# Fitting a nanobody to a SunI-like PH domain

An arginine sits on one strand of this site, with hydrophobic residues on either side and a loop of phenylalanine, proline and tyrosine just beyond. It belongs to our target, the sublancin immunity protein SunI-like PH domain-containing protein from Bacillaceae.

Target sequence: MEPKVIDDGQNIIIKWQFSKIVIPSEGIKEVLSDDTYGGNDPKALRIGFPYGSTDRVLLRTNEGNYLIYTSNPHTITKKLKKYVQ

Starting nanobody (VHH): QVQLQESGGGLVQPGGSLRLSCAASGSTISGYNLGWYRQVPGKERELVATIGTSGETYFADSARGRFTISRGNAKNTVYLQMNNLKPEDTAVYYCWSQNTYNLWDQTWGQGTQVTVSS

Co-folded model of the target and the binder:
């Protein structure tokens, strides 16, 4: 099971297990595939559970940074990049 | 909220073994995903192993086949068994937790030094 990323226009909602994080879409600063660093930002909140081939999307926002573990980083990056200021 | 304290580090010869422990307090670990990271001075912290609430595990390529991770829920502790240690395994090892009911609750321990040297 992977994190679910939901875009409702005003917010990005990231669901994982029994919790969620809600991020205003206007607060999204940067969306990067973090496949070269292997989850090496200790300050970023990790979302998802890494499986051997699961890639990462680094999401930088006004309120902090998130590492999203996903087998489909291109789709998540594309979904979120339209909000990058 | 959970607090984490690592122990079991030390000096060991190449080919040797160590067992790291991470004792948790403030909450039970049954609802937490848990893991171990390591850091060499001057480099960024890297994942070693994780174990989920259902016991599912993941290992970095450098650890796979040599390390095992386990939960001792009755002792509120997570373990990393490290076998066939190599000089490249020398690092500070950090315990990590992620609350499955509150993703903002992610915590690091203080670290324990592992040194593999002849």
């Amino acid at each position: 099971m992977e994190p679910k990323v939901i875009d409702d226009g005003q917010n990005i909602i990231i669901k994982w297990q029994f919790s969620k994080i809600v991020i205003p879409s206007e607060g999204i600063k940067e969306v990067l595939s973090d496949d070269t660093y292997g989850g090496n930002d200790p300050k970023a909140l990790r979302i998802g559970f890494p499986y051997g081939s699961t890639d990462r999307v680094l999401l930088r926002t006004n309120e902090g940074n998130y590492l999203i573990y996903t087998s489909n980083p291109h789709t998540i990056t594309k979904k979120l990049k339209k909000y990058v200021q | 909220q959970v607090q984490l304290q690592e122990s079991g580090g030390g000096l060991v010869q190449p080919g040797g073994s160590l067992r790291l422990s991470c004792a948790a307090s403030g909450s039970t670990i049954s609802g937490y995903n848990l893991g171990w990271y390591r850091q060499v001075p001057g480099k960024e912290r890297e994942l070693v192993a994780t174990i989920g609430t259902s016991g599912e595990t993941y290992f970095a390529d450098s650890a796979r086949g040599r390390f095992t991770i386990s939960r001792g829920n009755a002792k509120n502790t997570v373990y990393l068994q490290m076998n066939n240690l190599k000089p490249e395994d020398t690092a500070v090892y950090y315990c990590w937790s992620q609350n499955t009911y509150n993703l903002w609750d992610q915590t690091w321990g203080q670290g324990t030094q592992v040194t593999v040297s002849s």

Every verdict on binding here, like every structure, came from prediction rather than measurement. A script chose the mutations, all in the binder, and applied them to the best design so far, the baseline. Numbering is sequential along each chain and follows no antibody scheme.

## Variant 1

For N33→Y + I51→V + E56→Q + Y101→L, predicted affinity was severely compromised. In the starting binder, N33 in CDR1 hydrogen-bonded to target Q17 and lay against target F49. From CDR2, E56 also met that ring and I51 grazed it, while Y101 in CDR3 rested on target F18. The variant could not be placed reliably, and no single mutation could be blamed.

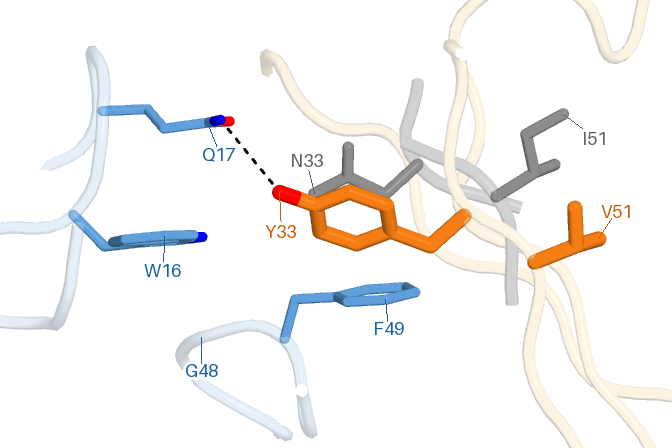
N33→Y and I51→V near target W16, Q17 and F49, with old side chains gray, new ones orange and target residues blue. Each close-up shows one of several predicted models, with close polar atoms joined by dashes; the text follows the consensus of the predictions, so the two can differ.

## Variant 2

Our calculations indicated that Q106→I strongly disfavored complex formation. This CDR3 glutamine had lain along target L45 and R46 and hydrogen-bonded to the arginine's backbone. Isoleucine gave no convincing complex, possibly because a branched hydrocarbon cannot replace an amide as a bonding partner.

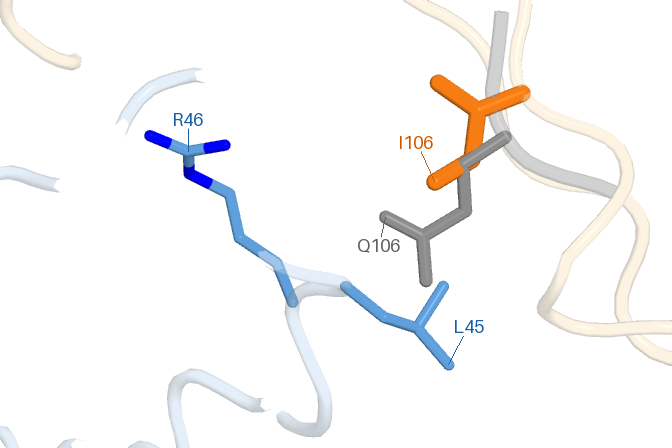
Q106→I beside target L45 and R46.

## Variant 3

What T100→I did, basically, was boost predicted binding. The CDR3 threonine had touched target Q17 and made a backbone-to-backbone hydrogen bond with target F18. Isoleucine kept these interactions and also packed against that phenylalanine, probably because it offers more nonpolar surface with the same β-branched shape. This became the baseline.

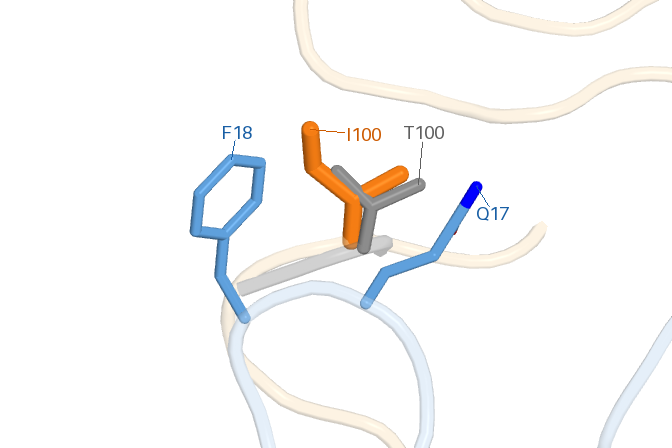
T100→I beside target Q17 and F18.

## Variant 4

With Q106→M in place, predicted binding fell sharply, and no dependable pose emerged. Methionine is unbranched and close to glutamine in length, so it might have fitted along target L45 and R46. That it fared like isoleucine suggested the missing ingredient was the hydrogen bond to the target backbone.

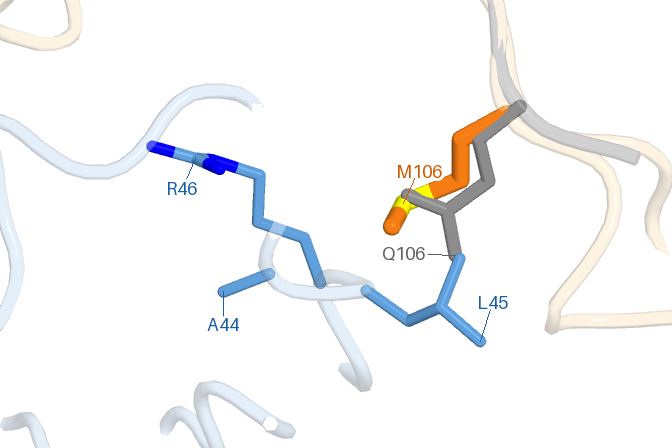
Q106→M laid onto the baseline pose, near target A44, L45 and R46.

## Variant 5

When the binder took on I100→Y, its modelled engagement with the target was impaired. Tyrosine still touched target Q17 and F18, but the main-chain hydrogen bond to the latter disappeared, perhaps because the ring displaced the loop. A new salt bridge from binder E44 to target R56 did not make up the difference.

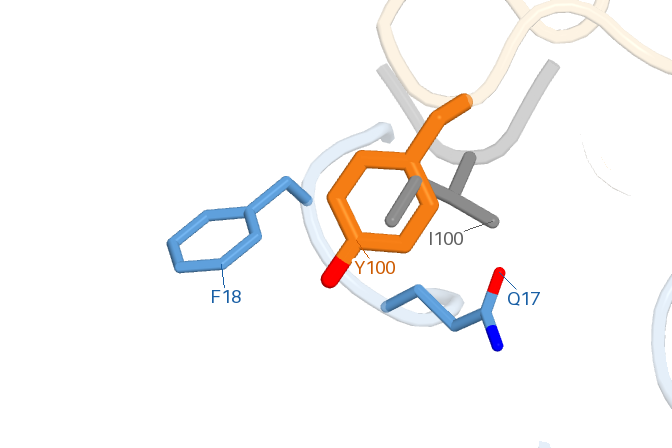
I100→Y beside target Q17 and F18.

## Variant 6

For I100→V + W104→R, predicted affinity improved. Valine gave up target Q17 but kept the packing and backbone bond with target F18. Further along CDR3, R104 covered target I21 and L45 as tryptophan had, and added a salt bridge to target E63 and a hydrogen bond to target Y66. Binder E44 also paired with target R56.

Arginine plausibly suits a hydrophobic patch with a polar rim, since its stem can pack while its tip bonds. Neither mutation was tested alone, however, and both entered the baseline.

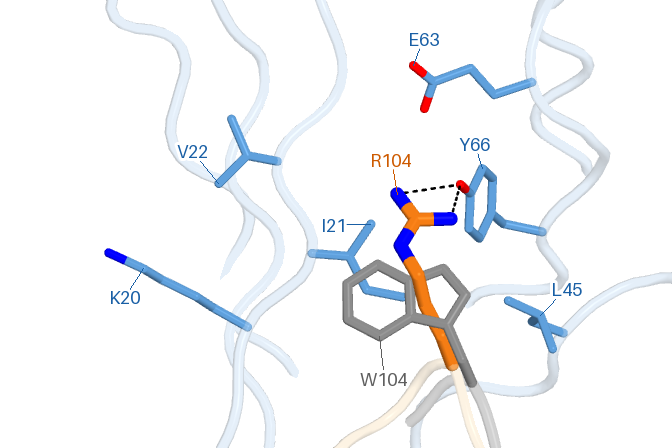
W104→R among target I21, L45, E63 and Y66.

## Variant 7

Our calculations showed Y58→H + V100→F + Y101→F + L103→T weighing heavily against complex formation. In CDR2, position 58 traded target Y51 for target F49. Binder F101 stayed on target F18, but F100 lost the backbone bond to it, as Y100 had. In CDR3, L103 had nestled among target W16, S19, K20 and I21. Threonine bonded to target S19 and touched target I21 and I47, but let go of the tryptophan and lysine. Any of these losses could have contributed.

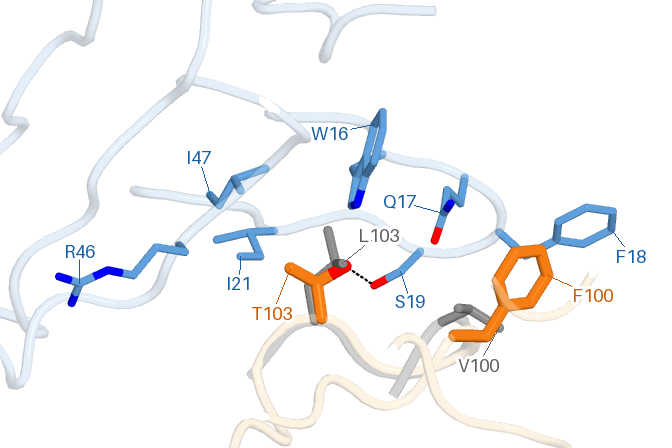
L103→T and V100→F near target W16, F18, S19, I21 and I47.

## Variant 8

The effect of N33→S + L34→V + E56→R + Y58→G was to boost predicted binding. Binder S33 kept the hydrogen bond to target Q17 while releasing target F49, and positions 34 and 56 had no persistent contact before or after. Binder Y58 had leaned on target Y51, which glycine only brushed.

That target tyrosine now packed against framework L47 and hydrogen-bonded to binder T50, as though removing a ring had let the surfaces settle together. Binder E44 gained a backbone hydrogen bond with target N40, while L103 lost its own with target S19. All four mutations were carried forward.

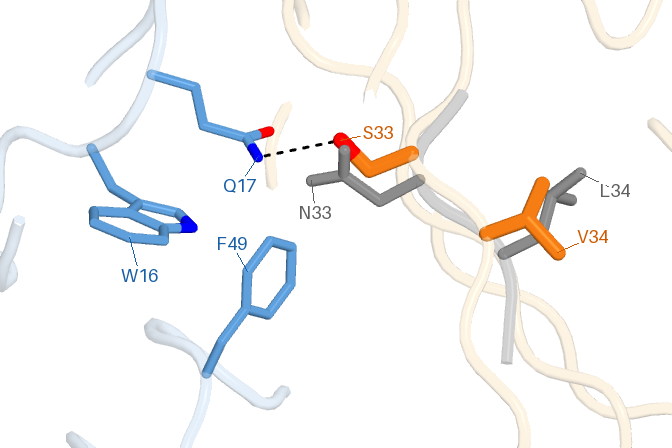
N33→S and L34→V near target W16, Q17 and F49.

## Variant 9

With Q98→D in place, computed binding dropped steeply. This CDR3 glutamine had hydrogen-bonded to the backbone of target R46, and the variant had no trustworthy pose. Aspartate is shorter, charged and lacks the amide donor, so it probably could not sustain that bond.

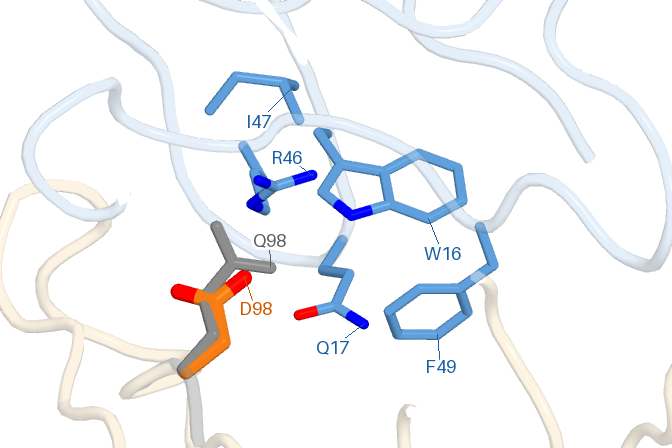
Q98→D laid onto the baseline pose, near target Q17, R46 and I47.

## Variant 10

Once the binder took on T50→R + G58→R + Y101→F + L103→F, its expected engagement was badly impaired. In CDR2, T50 had fitted against target F49 and Y51, with G58 at the tyrosine's edge. Binder Y101 had covered target F18, and L103 had sat among target W16, I21 and I47. Larger side chains may have crowded either region, but without a credible complex that remained a guess.

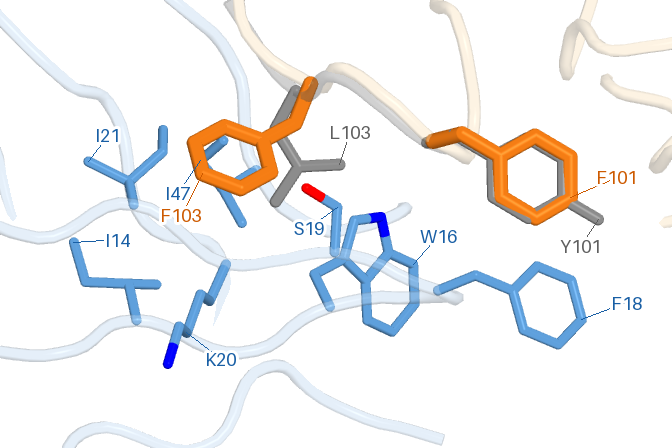
L103→F and Y101→F laid onto the baseline pose, near target W16, F18, I21 and I47.

## Variant 11

For Q98→E, predicted affinity was greatly compromised, and the binder found no well-defined position. Glutamate has glutamine's reach, so length alone could not explain the aspartate result. More likely, the backbone of target R46 needed a hydrogen-bond donor, or its surroundings tolerated negative charge poorly.

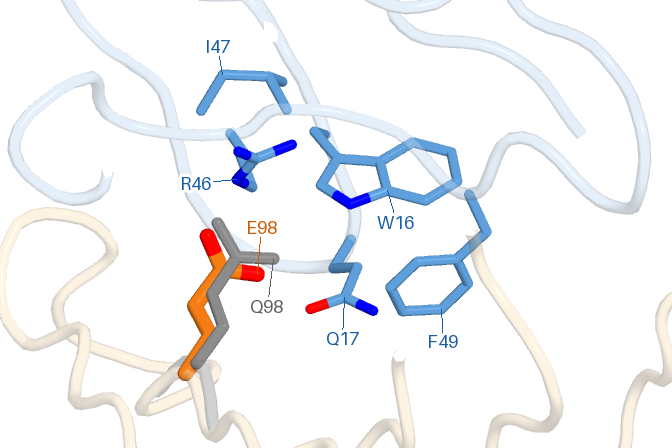
Q98→E laid onto the baseline pose, near target Q17, R46 and I47.

## Variant 12

By our calculations, G58→Y strongly disfavored the complex. The restored tyrosine packed against target Y51 again, but binder T50 lost both its hydrogen bond and its packing there, and binder E44 shifted its packing from target G39 to N40. This reversion isolated the value of glycine in this background: the ring apparently made its own contact at its neighbors' expense.

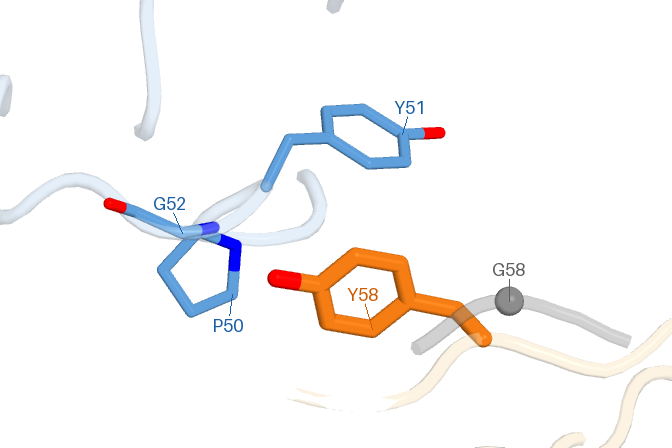
G58→Y beside target P50, Y51 and G52.

## Variant 13

What Y101→E + L103→G did was cut predicted binding drastically. Binder Y101 had lain on target F18, and L103 against target W16, S19, K20, I21 and I47. No reliable arrangement remained. Removing so much nonpolar surface was a likely cause, though the two mutations could not be separated.

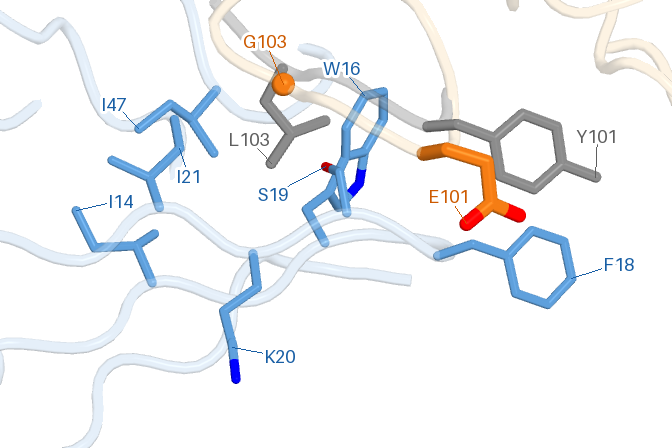
L103→G and Y101→E near target W16, F18, I21 and I47.

## Variant 14

With L103→D in place, modelled binding plunged, leaving the pose uncertain. Here the leucine was replaced alone. Its neighbors, target W16, I21 and I47, form a greasy patch that would presumably offer a carboxylate little in return for shedding its water.

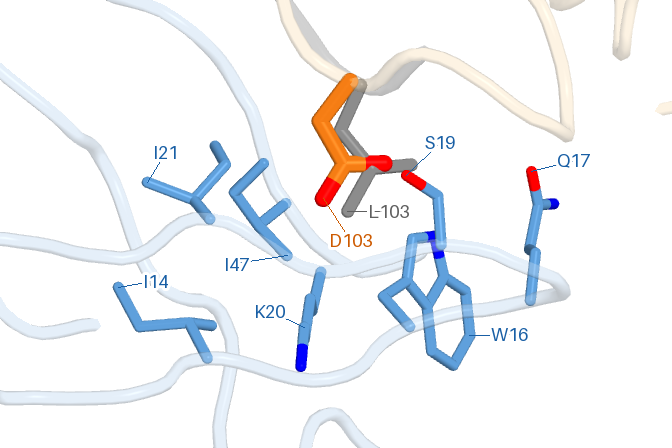
L103→D laid onto the baseline pose, near target W16, I21 and I47.

## Variant 15

When the binder acquired S33→F + V100→Y + N102→L + Q106→E, its predicted engagement was severely impaired. Binder N102 had only skimmed target S19, but S33, V100 and Q106 had hydrogen-bonded to target Q17, F18 and R46, respectively. No convincing complex was found. Positions 100 and 106 were suspects, having already proved sensitive on their own.

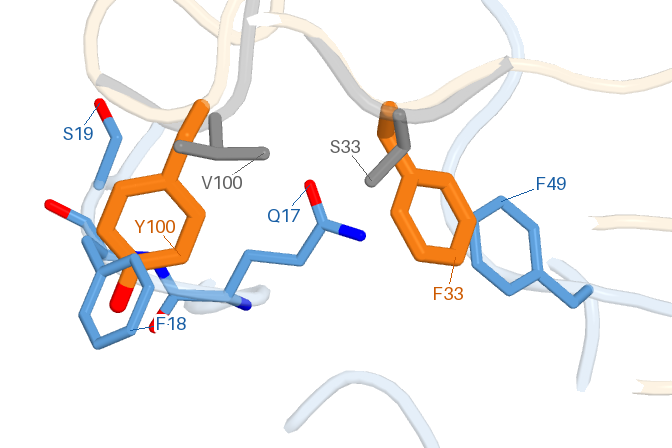
V100→Y and S33→F laid onto the baseline pose, near target Q17, F18 and F49.

## Variant 16

For T50→V + G58→Y + F59→L + Q98→E, computed affinity was compromised. Lacking a hydroxyl, binder V50 kept target F49 but lost target Y51, while Y58 touched both rings. Position 59 lost its glancing contact with target Y51. Binder E98 bonded to target Q17 in place of the target R46 backbone. The setback was milder than for G58→Y or Q98→E alone, which the contacts did not clearly explain.

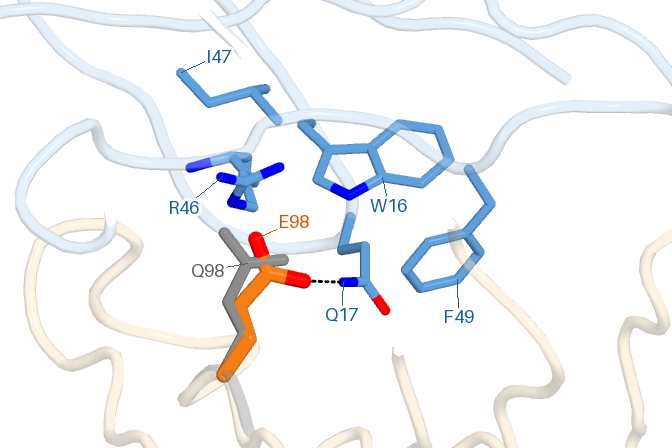
Q98→E near target W16, Q17, R46 and F49.

## Variant 17

Our calculations indicated that Y101→R was roughly neutral toward complex formation. Arginine preserved the packing on target F18 and the backbone hydrogen bond with target S19, although binder E44 lost its bond to target N40. A long aliphatic stem could apparently stand in for the ring. The baseline kept tyrosine.

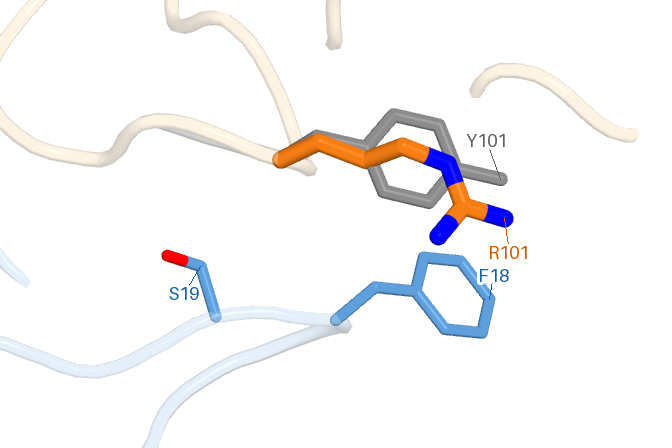
Y101→R beside target F18 and S19.

## Variant 18

The net effect of S33→N + Q98→H + Y101→M + N102→H was to reduce predicted binding greatly. Binder N33 held target Q17 and regained target F49, M101 and H102 kept their predecessors' contacts, and L103 recovered its backbone bond to target S19. However, H98 lay against target W16 without bonding to target R46, and V100 lost its main-chain bond to target F18. Those losses probably outweighed the gains.

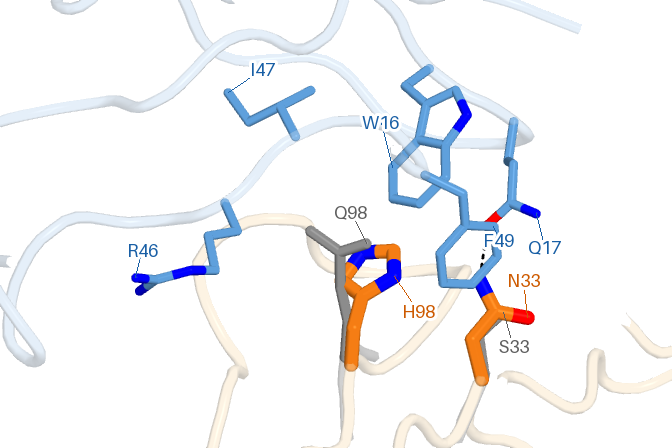
Q98→H and S33→N near target W16, Q17, R46 and F49.

## Variant 19

With S33→T + V100→Y in place, predicted binding fell a long way. Binder T33 touched target F49 but no longer bonded to target Q17, and Y100 again packed without the backbone bond to target F18. Elsewhere some packing was gained, including binder W96 on target R46, but E44 and T50 lost their hydrogen bonds to target N40 and Y51. Such distant changes suggested that the whole binder had shifted.

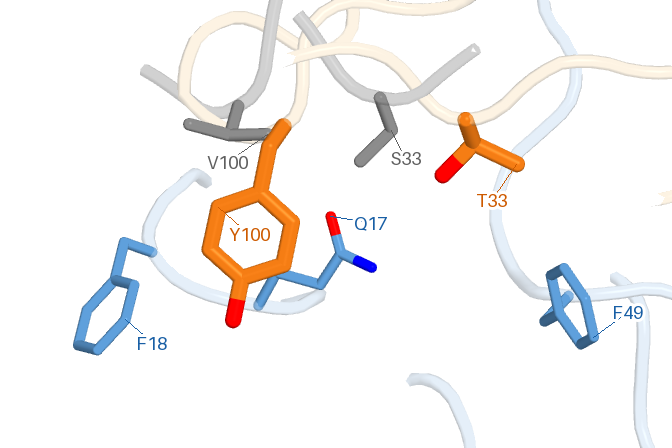
V100→Y and S33→T near target Q17, F18 and F49.

## The best design

Variant 8 was the best overall, with a confidently modelled interface and far better predicted binding than the start. It carried N33→S + L34→V + E56→R + Y58→G + T100→V + W104→R.

Final sequence: QVQLQESGGGLVQPGGSLRLSCAASGSTISGYSVGWYRQVPGKERELVATIGTSGRTGFADSARGRFTISRGNAKNTVYLQMNNLKPEDTAVYYCWSQNVYNLRDQTWGQGTQVTVSS

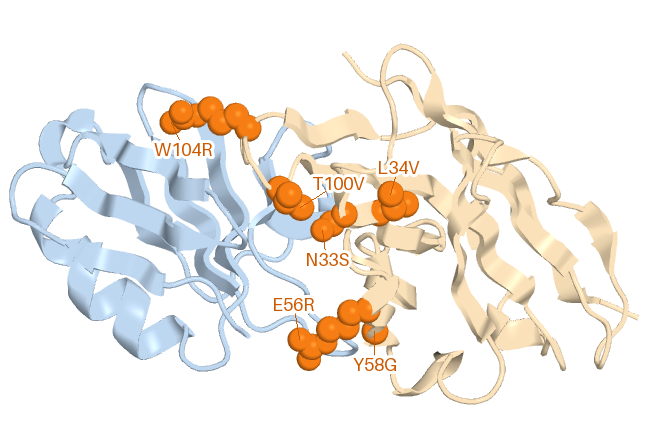
The final complex, with the target pale blue, the binder pale orange and side chains that differ from the start as orange spheres.

## What this target wants

The predictions favored hydrogen bonds to the target's backbone. Binder Q98 and Q106 both reached the main chain of target R46, and every variant replacing either fared worse, even with an acid that might seem suited to an arginine. At binder position 100, β-branched valine or isoleucine combined packing on target F18 with a backbone bond.

For side-chain contacts, the models favored leucine at 103 against target W16, I21 and I47. Arginine at 104 reached target E63 and Y66, and serine at 33 bonded to target Q17, though neither was tested alone. Position 101 accepted tyrosine or arginine. Along the target's F49–Y51 loop, glycine at 58 was preferred, apparently leaving room for binder L47 and T50. Framework E44 and W108, never mutated, extended the interface to target R56 and P42, respectively.

The predictions argued against acids at 98 or 103, hydrophobic replacements at 106, aromatic rings at 100 and tyrosine at 58. Extra packing was generally a poor trade when it cost an established hydrogen bond.